# Side-chain replacements in a nanobody against 6-carboxy-5,6,7,8-tetrahydropterin synthase

The target, a bacterial 6-carboxy-5,6,7,8-tetrahydropterin synthase: MIYVTRREVFSASHRLYNERWSDEKNEEVFGKCNNLYGHGHNYVLEITVAGNIDPETGYVIDTKLLKWIIRKNIIEKVDHKHLNLDVDFMKGIIPTAENIAVAFWNQIINKIPSGKLYSIKLYETENNYFEYKG

The starting nanobody: EVQLVESGGGLVQAGGSLRLFCAASGFTISTYAVAWLRQAPGKRREWVALIAIDGSTYYADSVKDRFTISRDNAKNTVSLQMNSLKPEDTAIYFCARSTEDGGALWGQGTQVTVSS

Predicted structure:
Amino acid sequence: MIYVTRREVFSASHRLYNERWSDEKNEEVFGKCNNLYGHGHNYVLEITVAGNIDPETGYVIDTKLLKWIIRKNIIEKVDHKHLNLDVDFMKGIIPTAENIAVAFWNQIINKIPSGKLYSIKLYETENNYFEYKG
Amino acid sequence: EVQLVESGGGLVQAGGSLRLFCAASGFTISTYAVAWLRQAPGKRREWVALIAIDGSTYYADSVKDRFTISRDNAKNTVSLQMNSLKPEDTAIYFCARSTEDGGALWGQGTQVTVSS
């Protein structure tokens, strides 16, 4: 089993807010992450496809294809955007790193023509990442 | 049995057009992302086009605006319309989908030869 990882970077802003809660509860639970005007991160995104080396091609997935899948369905939609306001596939979703990773998975899971989507890792800072494996 | 079968290849003059077909049997083609790839003599197999389950399409830079991928669910086929063909497009063309074990299912390929 071979693991092929593509790394991308993007910048986005977000606000952590549960619309079902009072402003007081939102402030209590999310603190400074509930700031009305949001705050930003420089995210690192790593997407891994797992598969067997194809005897005809010698690879798991064409890396130019993997790049275009990720860029068209994720990066071009989120880079320099406000995740709560500017990103259709995030509507109604509290944009925690966990929820963002799940949403990114859903953007590409049905677009992989060789290998299998194995994991998404999302870094909000250099010290922490959040990993989703389906 | 689960298969992909390519057809429609042949000899064509530069500037001409050709339509390739990828027929699925043993499964419903619309439930998979399907790619076209090509392999020229002495070259690695390279991606050309993709149609995703939702019908969205993607193209390698070398074929963008000349090739069009489409799907016919009633015929259980994916096709590749190739216009403005160049000698550099000469290759064996394959269609592919993913397999459950993390591989790809290929057809046997169809030869396209573009003469100058």

The target site combines a helical face (L65, W68, I69, K72, N73), the stretch from N110 to K116, and loop residues between N52 and D62. Numbering runs sequentially along each chain, without an antibody scheme, and every replacement is in the binder. All structures and outcomes here are computed, and none comes from an assay.

## A52G/A104I

A52 in CDR2 rests against target K111, and A104 in CDR3 against target S114. The mutant comes out ahead of the start in the prediction and becomes the running best.

I104 reaches target D54 as well as S114. G52 makes little contact, but neighbouring I53 gains a backbone hydrogen bond to target N110. Either fuller packing or a closer backbone approach could explain the gain.

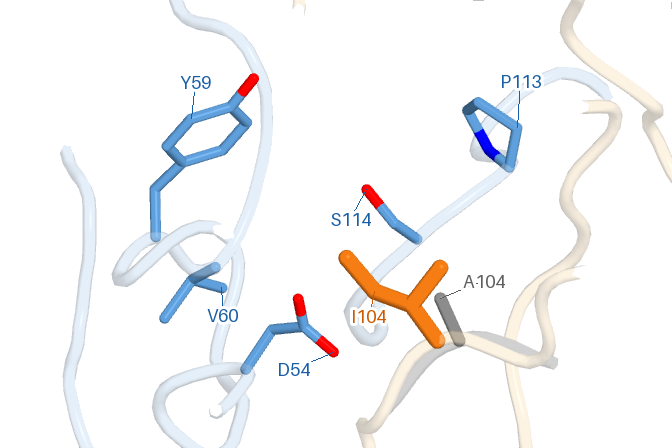
A104I near target D54 and S114, with the old side chain gray, the new one orange and target residues blue. Here and below, any dashes link polar atoms that lie close in one sampled model; only those that persist from model to model count as bonds in the text.

## R97T/D101Y

In CDR3, R97 only grazes target P113, while the backbone of D101 hydrogen-bonds to target N52. This pair is predicted to be damaging.

T97 remains marginal, and Y101 loses the hydrogen bond without finding a surface to pack against. That loss may matter, though neither replacement is isolated.

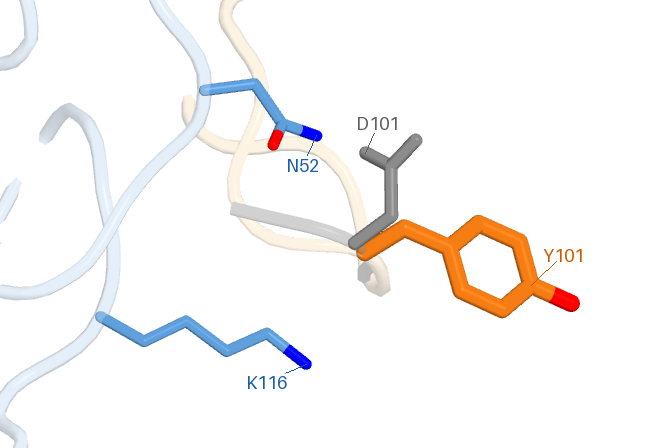
D101Y with target N52 and K116.

## L50E/G102N/I104L

L50 in CDR2 lies against target L65, I69 and P113. G102 pairs its backbone with target N52, and I104 contacts target D54 and S114. The mutant comes out far behind in the prediction.

No reliable pose emerges. Burying a carboxylate in a hydrophobic patch makes L50E the chemical suspect, but the other replacements may contribute.

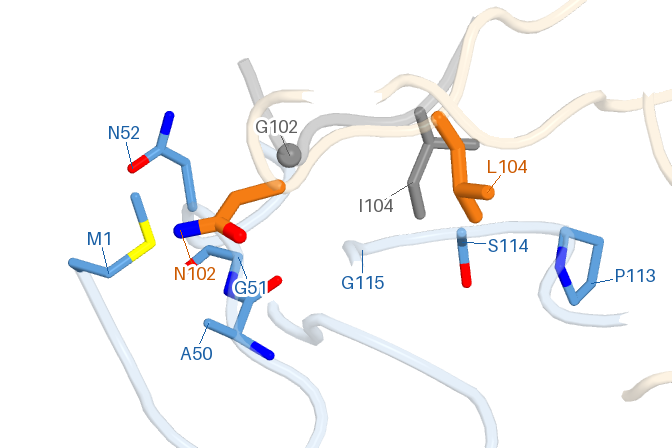
G102N and I104L, overlaid on the earlier design's pose, near target N52 and S114.

## R97F

Here R97, with its faint contact to target P113, changes alone. The replacement is predicted to be severely damaging.

F97 hardly touches the target either, yet L50 loses target L65 and Y58 loses target K72. Arginine may support the binder's own loop shape, since the direct contacts at 97 do not explain the result.

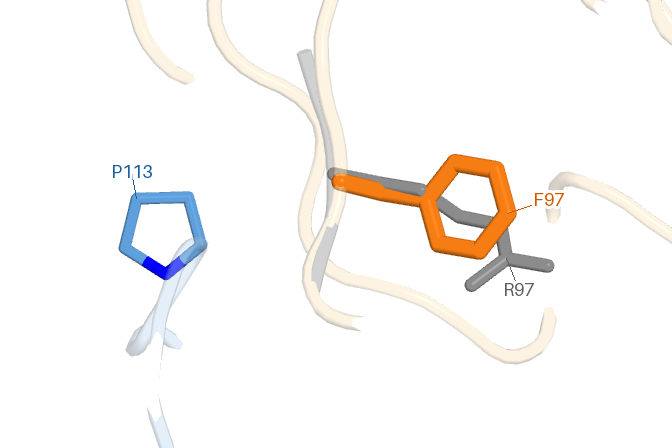
R97F beside target P113.

## G52F/I104V

G52 skims target N110 and K111, while I104 sits against target D54 and S114. The prediction puts this mutant about level with the running best, which stays.

The pose shifts. F52 reaches target W68, I69 and K111, but V104 makes only light contact, and binder A33 and A35 leave target P113. Gains and losses plausibly cancel.

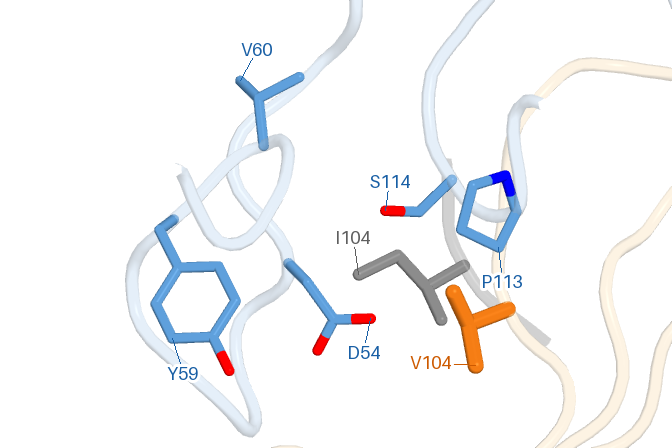
I104V near target D54, P113 and S114.

## Y58W/S98T/G102R

Y58 in CDR2 lies along target K72, N73 and K111, hydrogen-bonding to N73. S98 and G102 make backbone hydrogen bonds to target P113 and N52, respectively. Together, the replacements are predicted to be highly damaging.

In a shifted pose, W58 moves to target L65 and W68, and both backbone pairings disappear. The extra bulk may unseat the binder, with no single replacement identifiable as the cause.

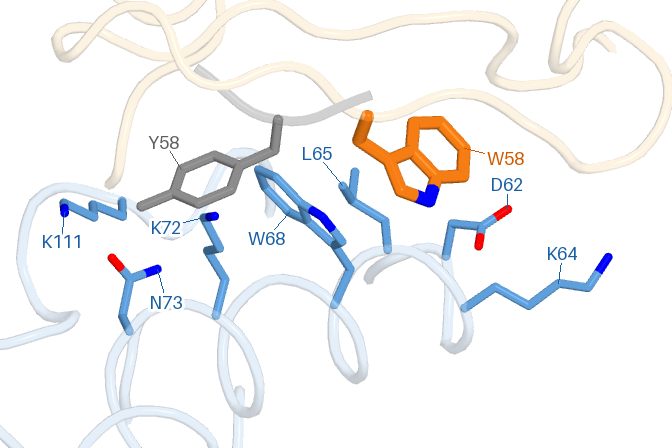
Y58W with target L65, W68, K72 and N73.

## S56T/Y58E/G102N

S56 in CDR2 brushes target K111, Y58 contacts target K72, N73 and K111, and G102 pairs with the backbone of target N52. This combination comes out ahead in the prediction, and all three replacements carry forward.

E58 hydrogen-bonds to target W68 and N73 and forms a salt bridge with K111, while binder D54 loses its own bridge to that lysine. T56 hydrogen-bonds to K111, and N102 keeps its backbone pairing while adding contact with target K116. An acid plausibly suits this lysine-bearing surface.

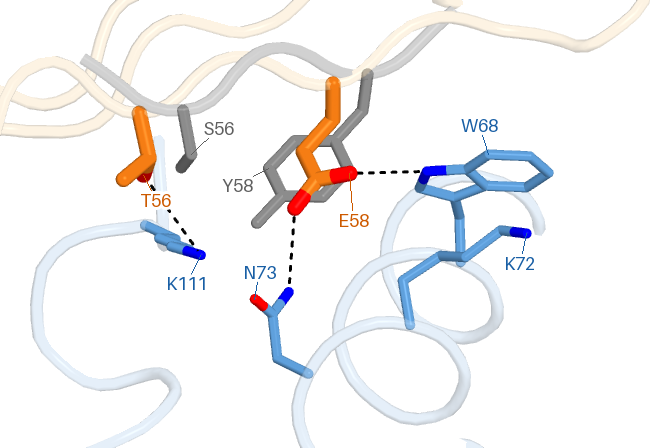
Y58E and S56T with target W68, K72, N73 and K111.

## S98A

S98 pairs its backbone with target P113 and rests on S114. Alanine is predicted to be tolerated, with no gain, so serine stays.

A98 keeps both interactions, suggesting that the hydroxyl is dispensable.

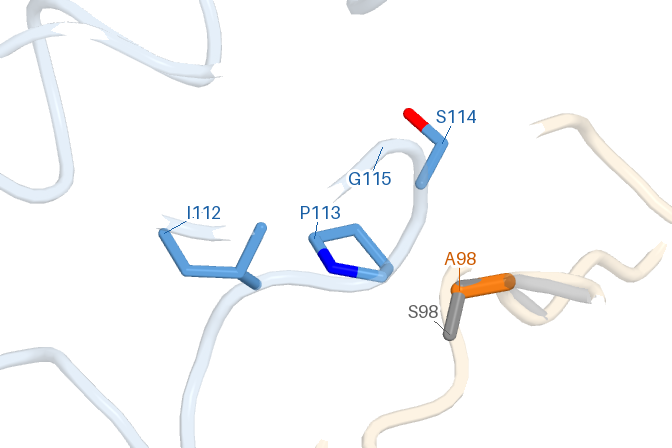
S98A beside target P113 and S114.

## E58Y

This reversion removes the glutamate that engages target W68, N73 and K111. It comes out behind in the prediction.

Tyrosine recovers its earlier contacts, but T56 loses its hydrogen bond and binder K64 ends up near the like-charged target K72. Glutamate is therefore favored over tyrosine here, perhaps because it fits better beside W68.

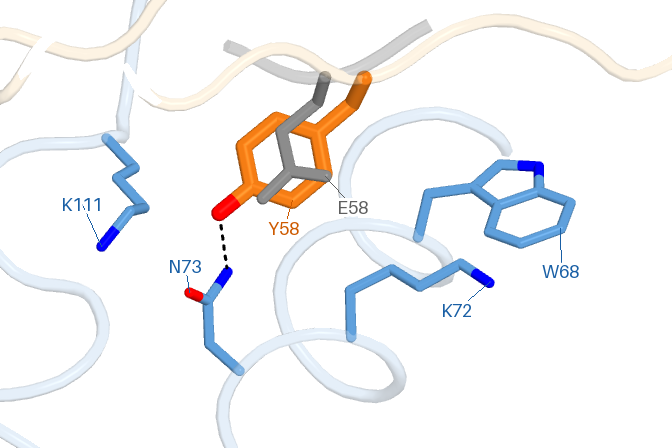
E58Y with target W68, K72, N73 and K111.

## E58R/Y59H

E58 bridges to target K111, while binder Y59 has only glancing contact with target W68. The predicted damage is large.

The model finds no convincing pose. Arginine would bring positive charge close to target K72 and K111, a likely repulsion, although Y59H cannot be excluded.

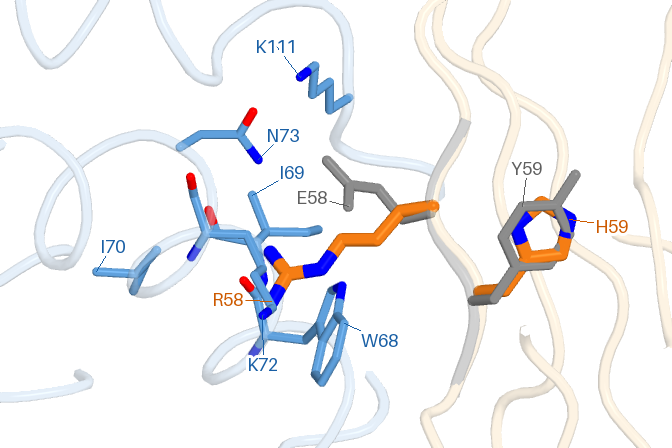
E58R and Y59H, overlaid on the earlier design's pose, near target W68, K72 and K111.

## N102S

N102 pairs with the backbone of target N52 and leans on K116. Serine is predicted to be tolerated, leaving the running best unchanged.

S102 contacts target M1 and G115 instead and preserves the pairing, which seems to matter more than the choice of small side chain.

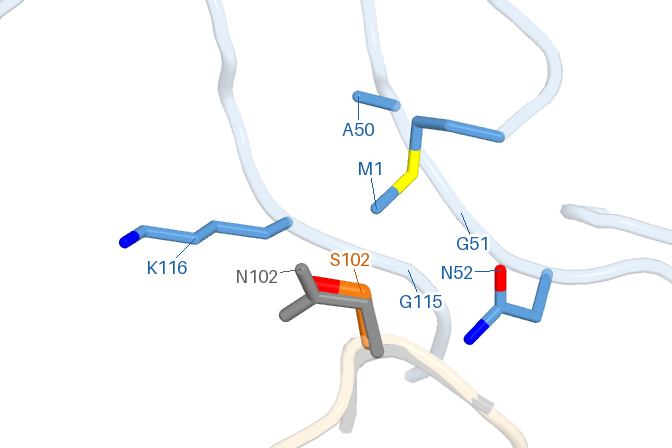
N102S with target M1, N52, G115 and K116.

## L50F/I104V

L50 nestles among target L65, I69, K111 and P113, and I104 contacts target D54 and S114. In the prediction, this mutant falls far behind.

There is no dependable pose to inspect. Because V104 appeared in a tolerated pair, suspicion falls on F50, whose rigid ring may overfill the space.

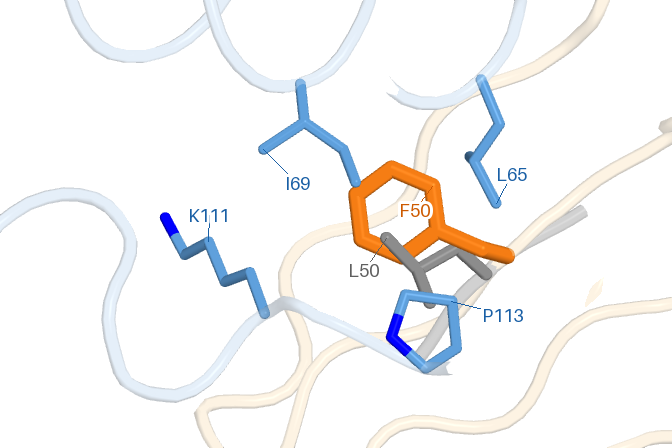
L50F with target L65, I69, K111 and P113.

## T56S/N102G

These reversions remove T56, hydrogen-bonded to target K111, and N102, which touches target N52 and K116. The pair is predicted to be neutral and is not carried forward.

S56 and G102 retain the hydrogen bonds to K111 and N52. This suggests that Y58E supplied most of the gain when all three positions changed together.

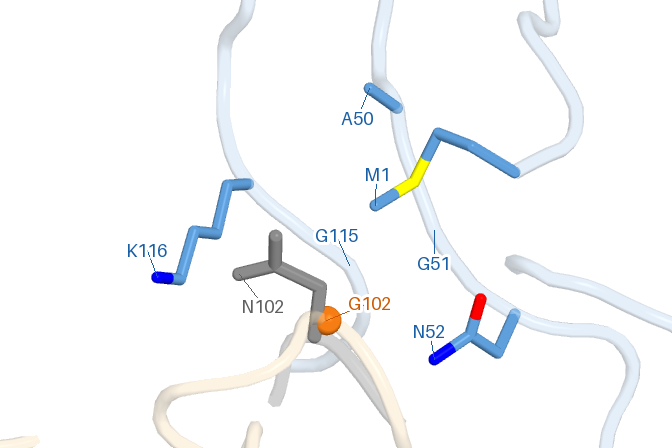
N102G near target N52 and K116.

## E58I

E58 holds hydrogen bonds to target W68 and N73 and a salt bridge to K111. Isoleucine is predicted to be advantageous and gives the new running best.

I58 packs against target W68, I69 and K72, while binder D54 regains its salt bridge with K111. A compact hydrophobic side chain probably suits this helical face, and the lysine still has an acidic partner.

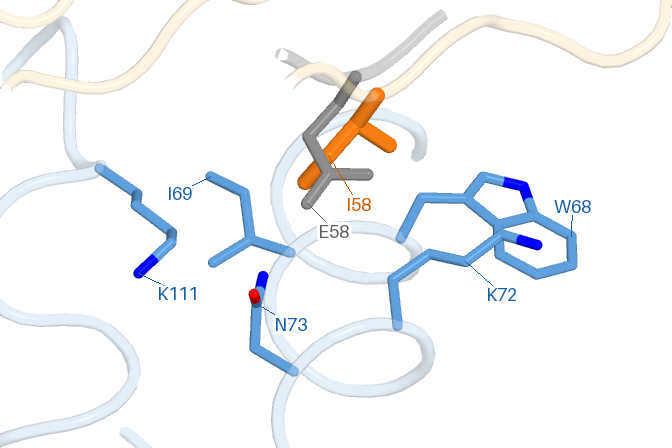
E58I with target W68, I69, K72 and K111.

## T56S/S98A/E100D

T56 rests on target K111, S98 engages target P113 and S114, and E100 in CDR3 has no consistent target contact. The set is predicted to be tolerated without improving on the running best.

S56 hydrogen-bonds to K111, A98 keeps the backbone pairing, and D100 remains unengaged, so little changes at the interface.

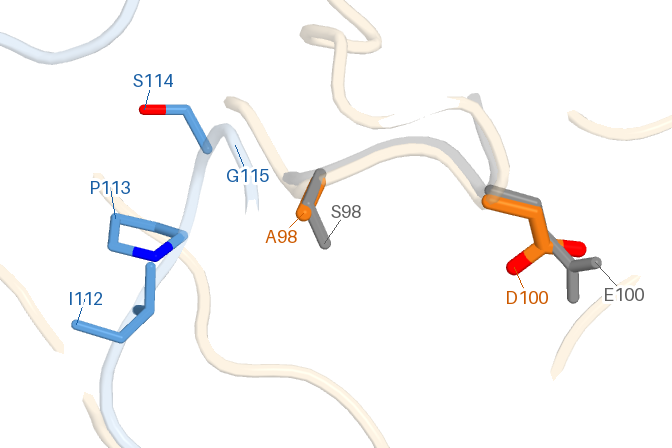
S98A and E100D near target P113 and S114.

## The resulting design and what the target favors

The best design carries A52G/S56T/Y58I/G102N/A104I. It comes out far ahead of the start in the prediction, with a confidently modelled interface.

Its sequence: EVQLVESGGGLVQAGGSLRLFCAASGFTISTYAVAWLRQAPGKRREWVALIGIDGTTIYADSVKDRFTISRDNAKNTVSLQMNSLKPEDTAIYFCARSTEDNGILWGQGTQVTVSS

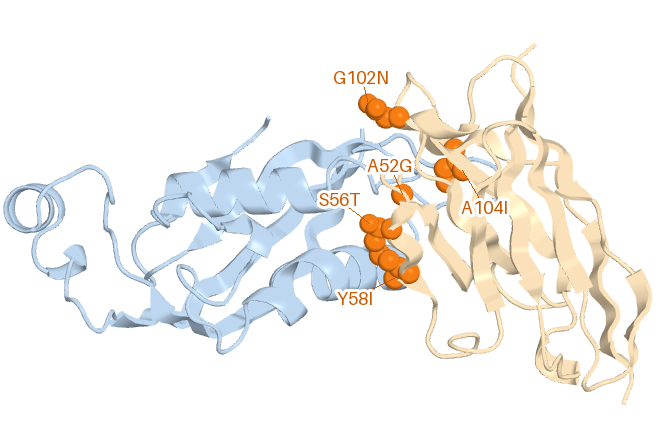
The whole final complex, with the target pale blue, the binder pale orange and side chains that differ from the start as orange spheres.

The predictions favor moderately sized aliphatic side chains at the centre: binder L50 against target L65, I69 and P113, and I58 against target W68, I69 and K72. At 58, isoleucine beats glutamate, which beats tyrosine. Binder D54 supplies an acid for target K111. Framework residues R44, R45, W47 and W106 also contact the target, but were never varied.

CDR3 appears to depend on backbone hydrogen bonds, from 98 to target P113 and from 101 and 102 to target N52. Serine or alanine works at 98, and glycine, serine or asparagine at 102. I104 against target D54 and S114 is worth keeping, though its benefit is never separated from that of G52.

The predictions argue against replacing R97, despite its minimal contact. On weaker evidence from combined replacements, they also disfavor charge or an aromatic ring at 50, arginine or tryptophan at 58, and bulky residues at 101 or 102.